# Designing a minibinder for a phage protein from Erwinia tracheiphila

The target is a phage protein from Erwinia tracheiphila, or possibly one domain of it.

Target sequence: MPAKLLMKEILQVTPDSKAELVIWEVDPAVKTSNHKYKYRLAYIVSNTCVVRYDNEAGKGDHKHIGDTEVKTIFTTVQQLLKDFWTDVKIFQR

Starting minibinder: IPEHERVSEDMLDILHETFPDIIDIVRAMLDRIRRTGGLADPENLRQYRARGRFLHFLMRLRAEAMQ

The two are predicted to dock like this:
Amino acid sequence: MPAKLLMKEILQVTPDSKAELVIWEVDPAVKTSNHKYKYRLAYIVSNTCVVRYDNEAGKGDHKHIGDTEVKTIFTTVQQLLKDFWTDVKIFQR
Amino acid sequence: IPEHERVSEDMLDILHETFPDIIDIVRAMLDRIRRTGGLADPENLRQYRARGRFLHFLMRLRAEAMQ
């Protein structure tokens, strides 16, 4: 049950949008994951979360793009962050 | 501003190779801070420091991946 906070930040991206980022290293692993991380990454535009990556809901690694839920494959925290911010950048276009 | 929260152009250039989308967005965030009153504005200072901490976290991830 011990958890180590690796990163927690709230970054205002534009005047009406923000990214809320939380990553934990956990032992034991989250029940439906095969890795040692617990995370929630959210891009929020005017109080609506439009991109979210998490593994907290008992569904394993997954993302939400608007109303669409998609399973994801976790490799590294580095790749997790790359994927999240790519979706944020695409959404801003 | 503590060193672990300080943003430099060298750090941004290094991270851009690994995290191009992230750094493109962070540069836009920093530019908006400059255009809206810079670090004299307390909210801008808070946001700058959060970005600095995030960028230093990315530097650590990059260093770990290079091992």

Nothing here was tested at the bench: all structures and all changes in binding are computed predictions.

## Step 1: S8T

Binder S8 sits in a loop and makes no lasting contact with the target. With threonine there, the design is expected to bind about as well as before. T8 is equally uninvolved, so the extra methyl group probably has nothing to act on. The starting design remains the parent sequence, the best so far and the basis for the next mutation.

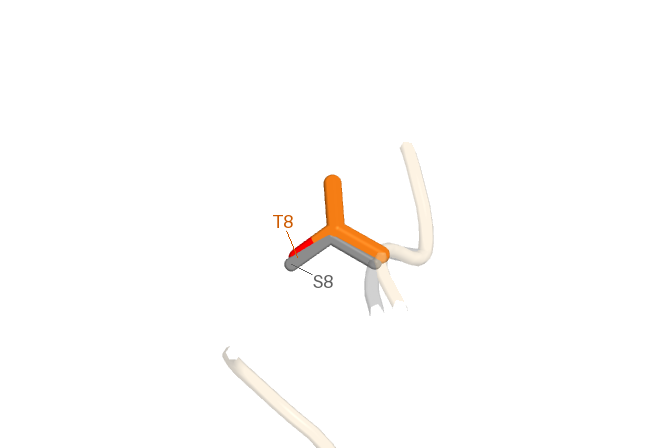
S8T, with no target residue near enough to draw; close-ups show the old side chain in gray, the new one in orange and target residues in blue. In every panel, a dashed line is a polar contact in that particular model; a bond that most other predictions lack is treated as absent in the text.

## Step 2: F54W and R60F

Both positions lie on binder helix 3. F54 rests against the target's hydrophobic M7, L11, L21 and W85, while R60 only grazes target L6. The double mutant is expected to be a much weaker binder and is dropped.

It docks differently, with W54 against target L11, V13 and W85 and hydrogen bonding to the Q12 backbone, and F60 against target M7. The larger indole may not fit where the phenyl ring sat, though either mutation could be responsible.

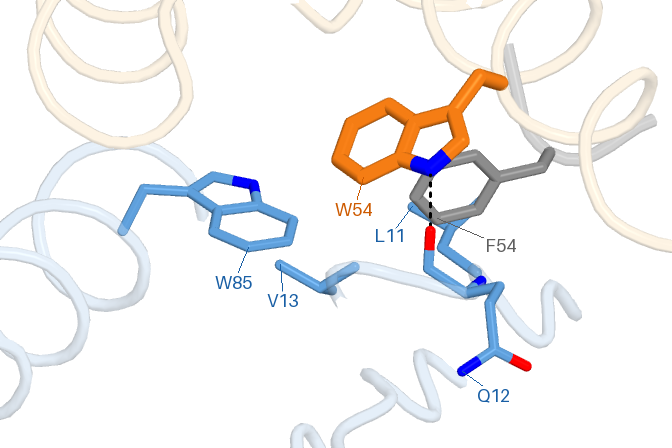
F54W with target L11, Q12, V13 and W85, the old binder overlaid on the new pose.

## Step 3: R49K and A50Y

On binder helix 3, R49 has no stable target contact, and A50 lightly brushes target E9, I10 and L11. Together the mutations give what is expected to be a stronger binder, which becomes the parent sequence.

K49 stays off the target and Y50 only skims its E9, but the pose shifts. Binder F19, D21 and I25 gain contacts with target L81, W85 and L11, respectively. Binder T18 and D21 lose their hydrogen bonds to target K82 and T86, and binder I22 leaves target L81. The benefit may come from this repacking, and neither mutation can be credited alone.

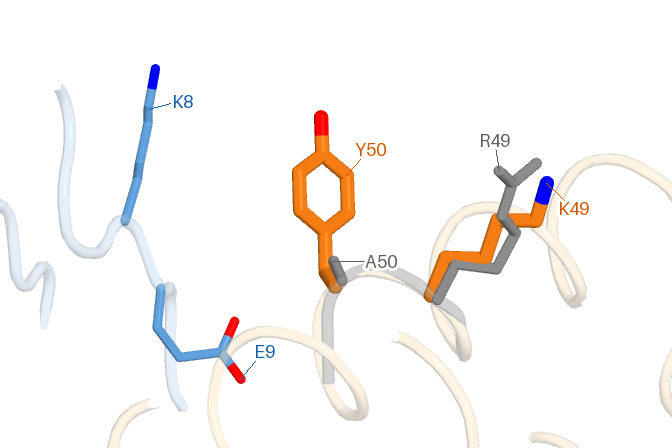
A50Y and R49K with target K8 and E9, the old binder overlaid on the new pose.

## Step 4: R32W and R51Q

In the new parent's pose, R32 on binder helix 2 has no persistent target contact, and R51 on helix 3 forms a salt bridge with target E9. A far weaker binder is expected from this pair, so the parent stands.

The pose moves again, with W32 lying against target P15 and Q51 hydrogen bonding to the target's Q12 backbone. Both positions lose a positive charge and the salt bridge disappears, but the step cannot separate their effects.

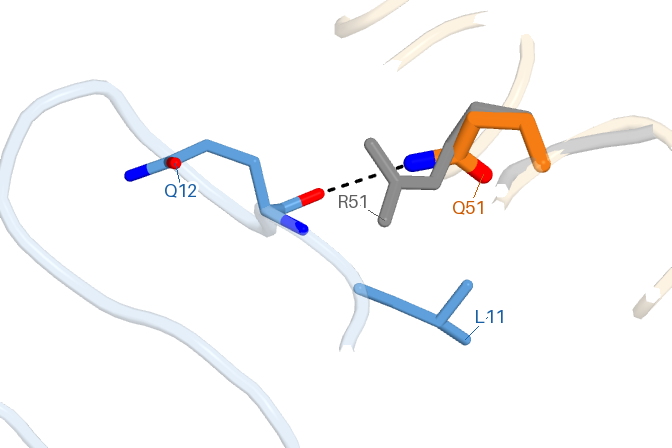
R51Q with target L11 and Q12, the old binder overlaid on the new pose.

## Step 5: I22M and R32S

These mutations fall on binder helix 2, where I22 leans on target W85 and R32 has no regular partner. The variant is expected to be a much weaker binder and is set aside.

No reliable pose emerges, so there are no new contacts to read. Flexible methionine might pack less neatly than branched isoleucine, or the loss of R32 might matter more.

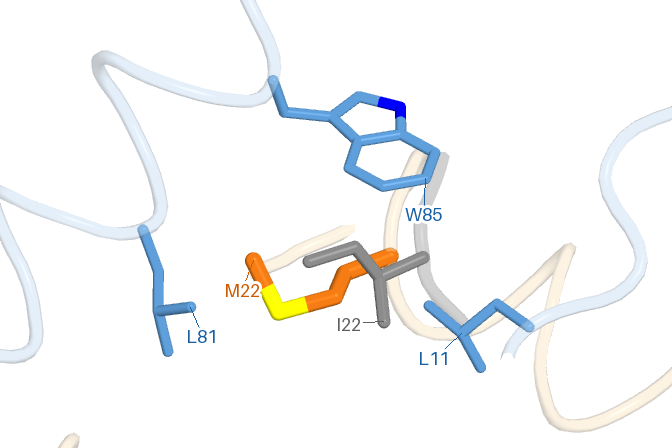
I22M with target L11, L81 and W85, the variant overlaid on the parent's pose.

## Step 6: F57W

F57, on binder helix 3, nestles among target L6, M7, I23 and V77. Tryptophan here is expected to make a far weaker binder, and the parent is kept.

The variant cannot be placed on the target with confidence. Since tryptophan is also aromatic and largely nonpolar, the likely problem is shape: its fused rings may be too bulky for this patch.

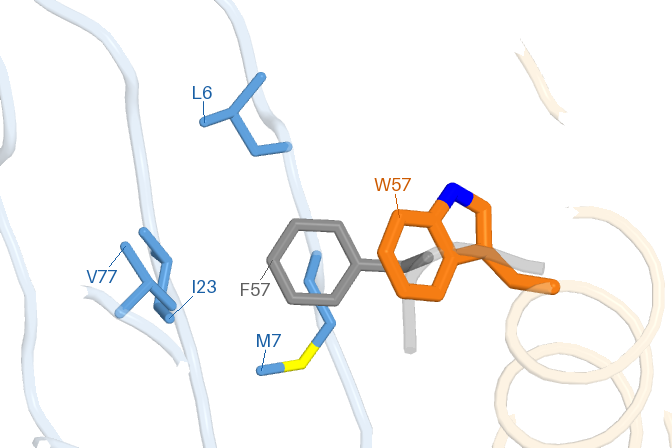
F57W with target L6, M7, I23 and V77, the variant overlaid on the parent's pose.

## Step 7: T18Y and F54N

T18 on binder helix 1 touches target Q78, and F54 now lies against target M7, E9 and L21. The result is expected to be a much weaker binder and is not carried forward.

In a different pose, Y18 meets target W85 and T86 and forms hydrogen bonds with T86 and K89. N54 contacts target L11 and Q12, hydrogen bonding to the Q12 backbone. These polar contacts probably cannot replace a buried phenyl ring, although T18Y may share the blame.

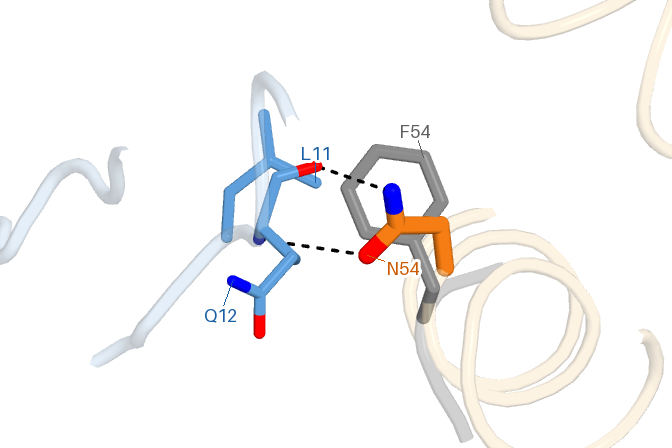
F54N with target L11 and Q12, the old binder overlaid on the new pose.

## Step 8: F57Q

Glutamine replaces the binder ring that contacts target L6, M7, I23 and V77. This design is expected to be a far weaker binder than the parent, which stays in place.

Q57 hydrogen bonds to target E9 instead of covering that patch. As the pose shifts, binder F19 loses target L81, and binder I25 loses target L11 and V13. Binder D21 and D24 gain polar contacts with target T86 and K89, but these seem poor compensation for the lost hydrophobic packing.

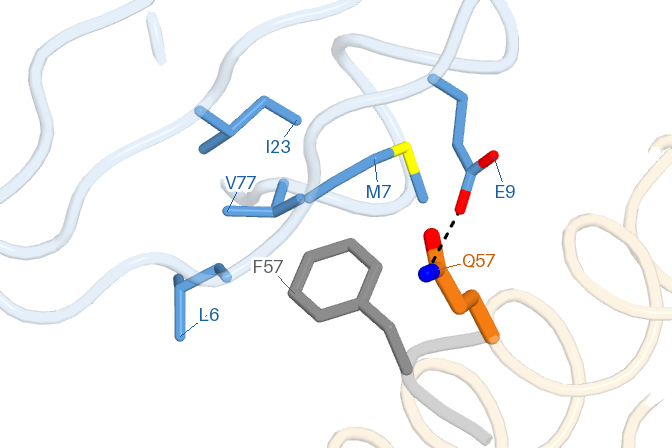
F57Q with target L6, M7, E9, I23 and V77.

## Step 9: F54R

Binder F54, which sits against target M7, E9 and L21, becomes arginine. The mutant is expected to be a much weaker binder and is discarded.

It has no dependable pose. Although the target's acidic E9 is close, the surroundings are otherwise largely nonpolar, and burying a charge there probably costs more than a salt bridge could return.

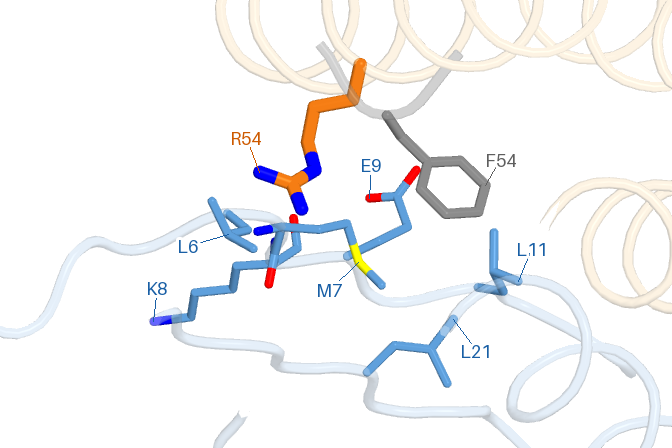
F54R with target L6, M7, K8, E9, L11 and L21, the variant overlaid on the parent's pose.

## Step 10: Y50N and F57Y

Binder Y50 skims target E9, while binder F57 covers target L6, M7, I23 and V77. With both mutated, the design is expected to be a weaker binder, so the parent is unchanged.

N50 hydrogen bonds to the backbone of target I10, and Y57 keeps only target M7. The packing gained in step 3 is lost, while the hydrogen bonds to target K82 and T86 return. The tyrosine hydroxyl may suit the nonpolar patch poorly, but its effect is not isolated from that of Y50N.

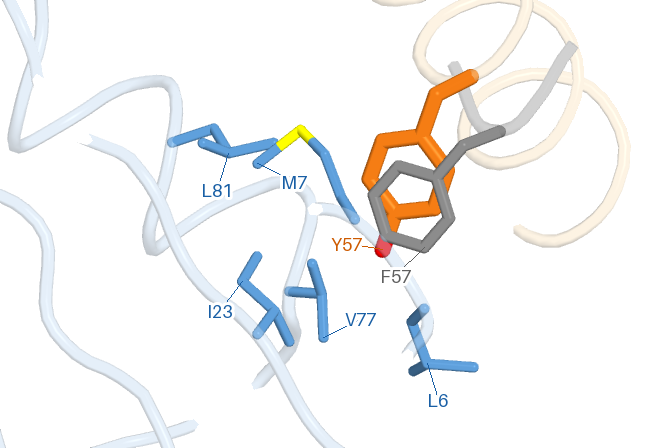
F57Y with target L6, M7, I23, V77 and L81.

## Step 11: F54V

This mutation puts a small hydrophobic side chain in place of the binder ring touching target M7, E9 and L21. A much weaker binder is expected, and the parent is retained.

V54 contacts target E9 and L11 but no longer reaches M7 or L21. Binder I25, M29 and L61 also lose contacts, with target V13, L11 and Q78, respectively. Being nonpolar is apparently not enough, as the side chain must also fill the space.

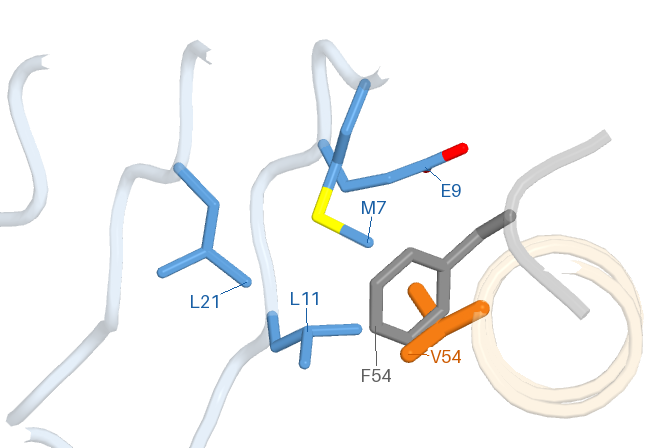
F54V with target M7, E9, L11 and L21.

## Step 12: F54Y and R60Y

Tyrosines replace binder F54, beside target M7, E9 and L21, and binder R60, in faint contact with target L6. The pair is expected to yield a far weaker binder and is not kept.

No trustworthy pose is found. A hydroxyl buried at position 54 could be costly, in keeping with the other substitutions there, but R60Y may also contribute.

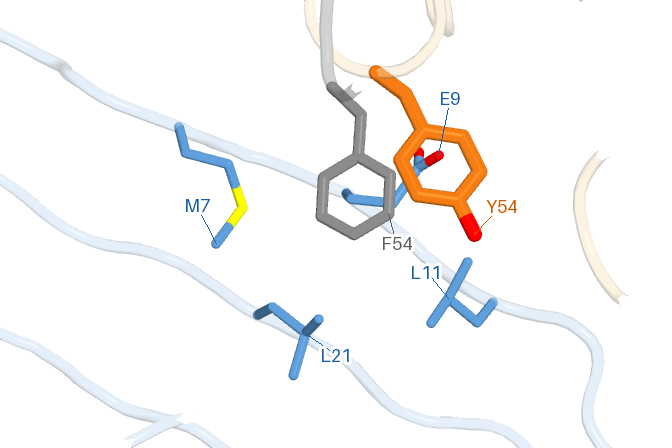
F54Y with target M7, E9, L11 and L21, the variant overlaid on the parent's pose.

## Step 13: L58Q

L58 on binder helix 3 makes only marginal contact with target L81. The glutamine variant is expected to be a much weaker binder, leaving the parent as it is.

The complex has no convincing pose, and so slight a contact hardly explains that. Leucine may instead support the binder's own core or the neighboring F54 and F57, a job that a polar amide would do poorly.

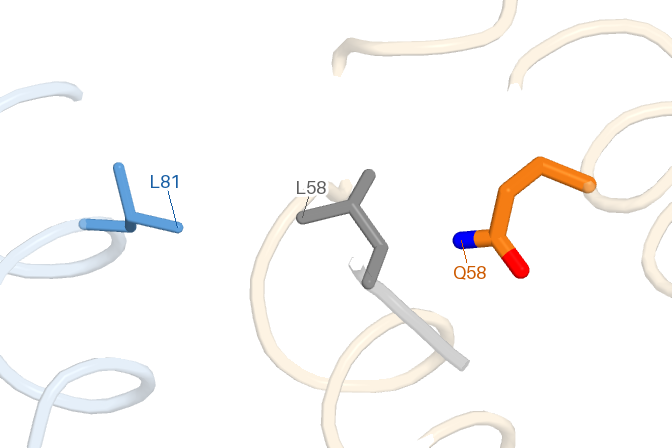
L58Q with target L81, the variant overlaid on the parent's pose.

## Step 14: R32H

Binder R32, which has no steady partner on the target in this parent, is changed alone. The mutant is expected to be a far weaker binder and is rejected.

H32 has no steady partner either, while binder M29 loses target L11 and binder F57 loses target V77. The contacts do not account for so large a drop. Steps 4 and 5 also removed this arginine, so its charge or reach may matter in ways the pose does not show.

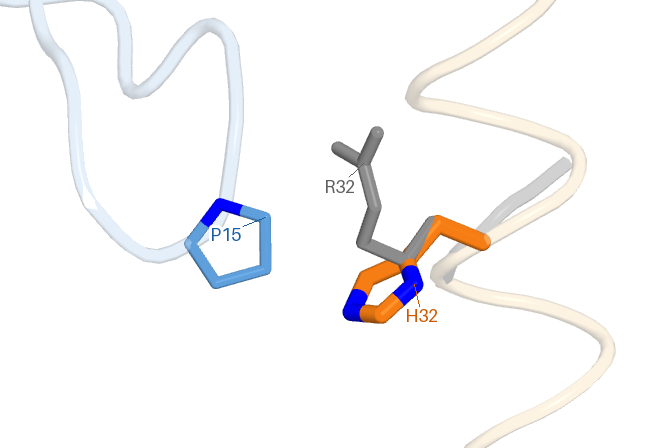
R32H with target P15, the old binder overlaid on the new pose.

## Step 15: R51I

Binder R51 lies against target E9 and forms a salt bridge with it. With isoleucine there, the design is expected to be a stronger binder, and it becomes the parent sequence.

I51 only brushes target L11, but the pose shifts. Binder D21 regains its hydrogen bond to target T86 and binder I22 returns to target L81, while the contacts gained in step 3 disappear. The salt bridge is evidently dispensable, and removing it may let the binder settle more favorably against the target's helix.

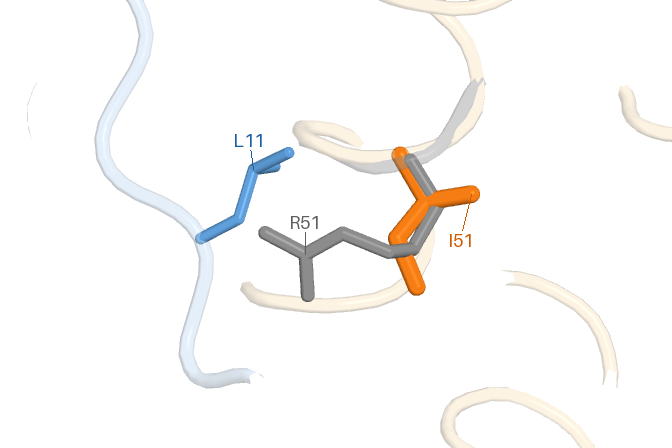
R51I with target L11, the old binder overlaid on the new pose.

## Step 16: I22H and F54R

In this parent, binder I22 contacts target L81 and W85, and binder F54 contacts target L11, L21 and W85. The double mutant is expected to be a much weaker binder and is abandoned.

In a shifted pose, H22 touches target L11 and W85 and hydrogen bonds to E9. R54 lies against target E9 and hydrogen bonds to the L6 backbone, while binder D21 loses target T86 and K89. F54R alone was very damaging in step 9, so it may explain the result without I22H.

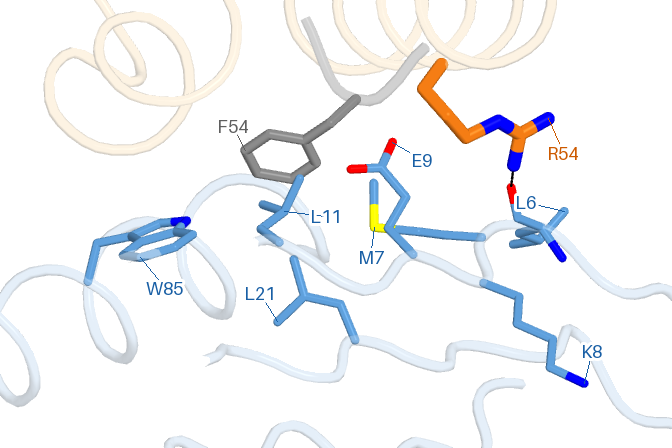
F54R with target L6, M7, K8, E9, L11, L21 and W85.

## Step 17: Y50A

Binder Y50, now lightly touching target E9, I10 and L11, reverts to its original alanine. The outcome is expected to be a stronger binder, and the mutation is kept.

A50 grazes the same residues. Binder R32 gains a hydrogen bond to the target's V13 backbone and contact with T14, while binder I25 loses target V88. The smaller side chain may let the binder sit closer to this strand. Tyrosine was part of the gain in step 3, so either its value depends on the surrounding sequence or R49K supplied that gain.

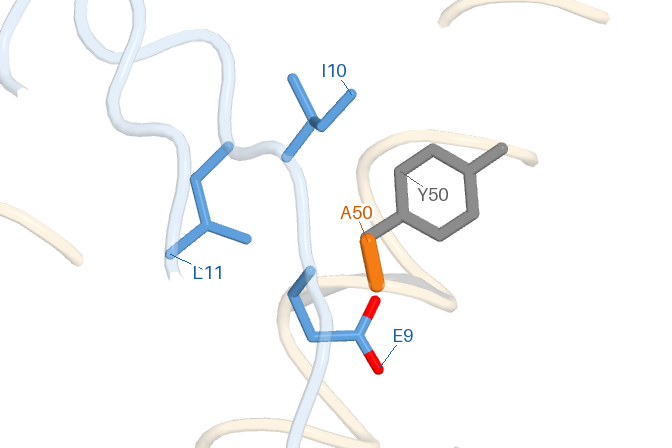
Y50A with target E9, I10 and L11.

## The resulting design

The best design overall comes from step 17: IPEHERVSEDMLDILHETFPDIIDIVRAMLDRIRRTGGLADPENLRQYKAIGRFLHFLMRLRAEAMQ

It differs from the start only by R49K and R51I, yet it is expected to be a much stronger binder, with a confidently predicted interface. Neither new side chain makes substantial target contact, so their effect is probably indirect.

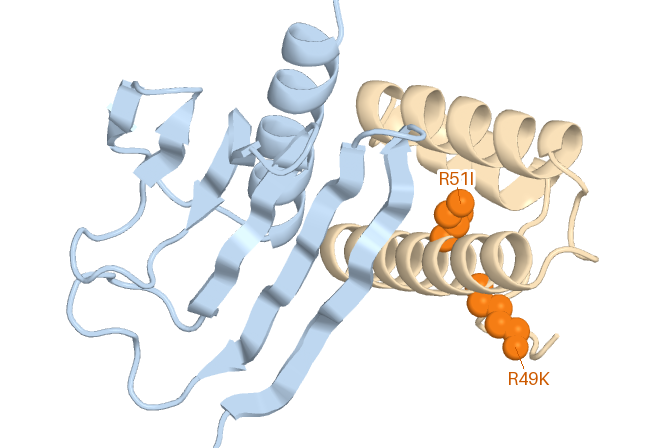
The whole final complex, with the target in pale blue, the binder in pale orange and side chains that differ from the start as orange spheres.

## What this target wants from a binder

The predictions favor phenylalanine at binder positions 54 and 57. F54 covers target M7, L11, L21 and W85, and F57 covers target L6, M7, I23, V77 and L81. Every variant with a smaller, larger or more polar side chain at either position is predicted to bind more weakly. Binder I22, I25, M29 and L61 extend this hydrophobic surface, and leucine is preferred to glutamine at 58 despite its slight contact.

Polar contacts surround that center. Binder D21 and D24 pair with target K89, and D21 also hydrogen bonds to target T86. Binder T18 and F19 meet target Q78 and K82, and binder R53 pairs with target E9. The predictions favor keeping arginine at binder position 32, where it finally bonds to the backbone of target Q12 and V13. Beside the same strand, they favor isoleucine over arginine at 51 and, with that in place, alanine over tyrosine at 50.

Above all, the predictions argue against trading well-fitted hydrophobic packing for a new hydrogen bond or a buried charge.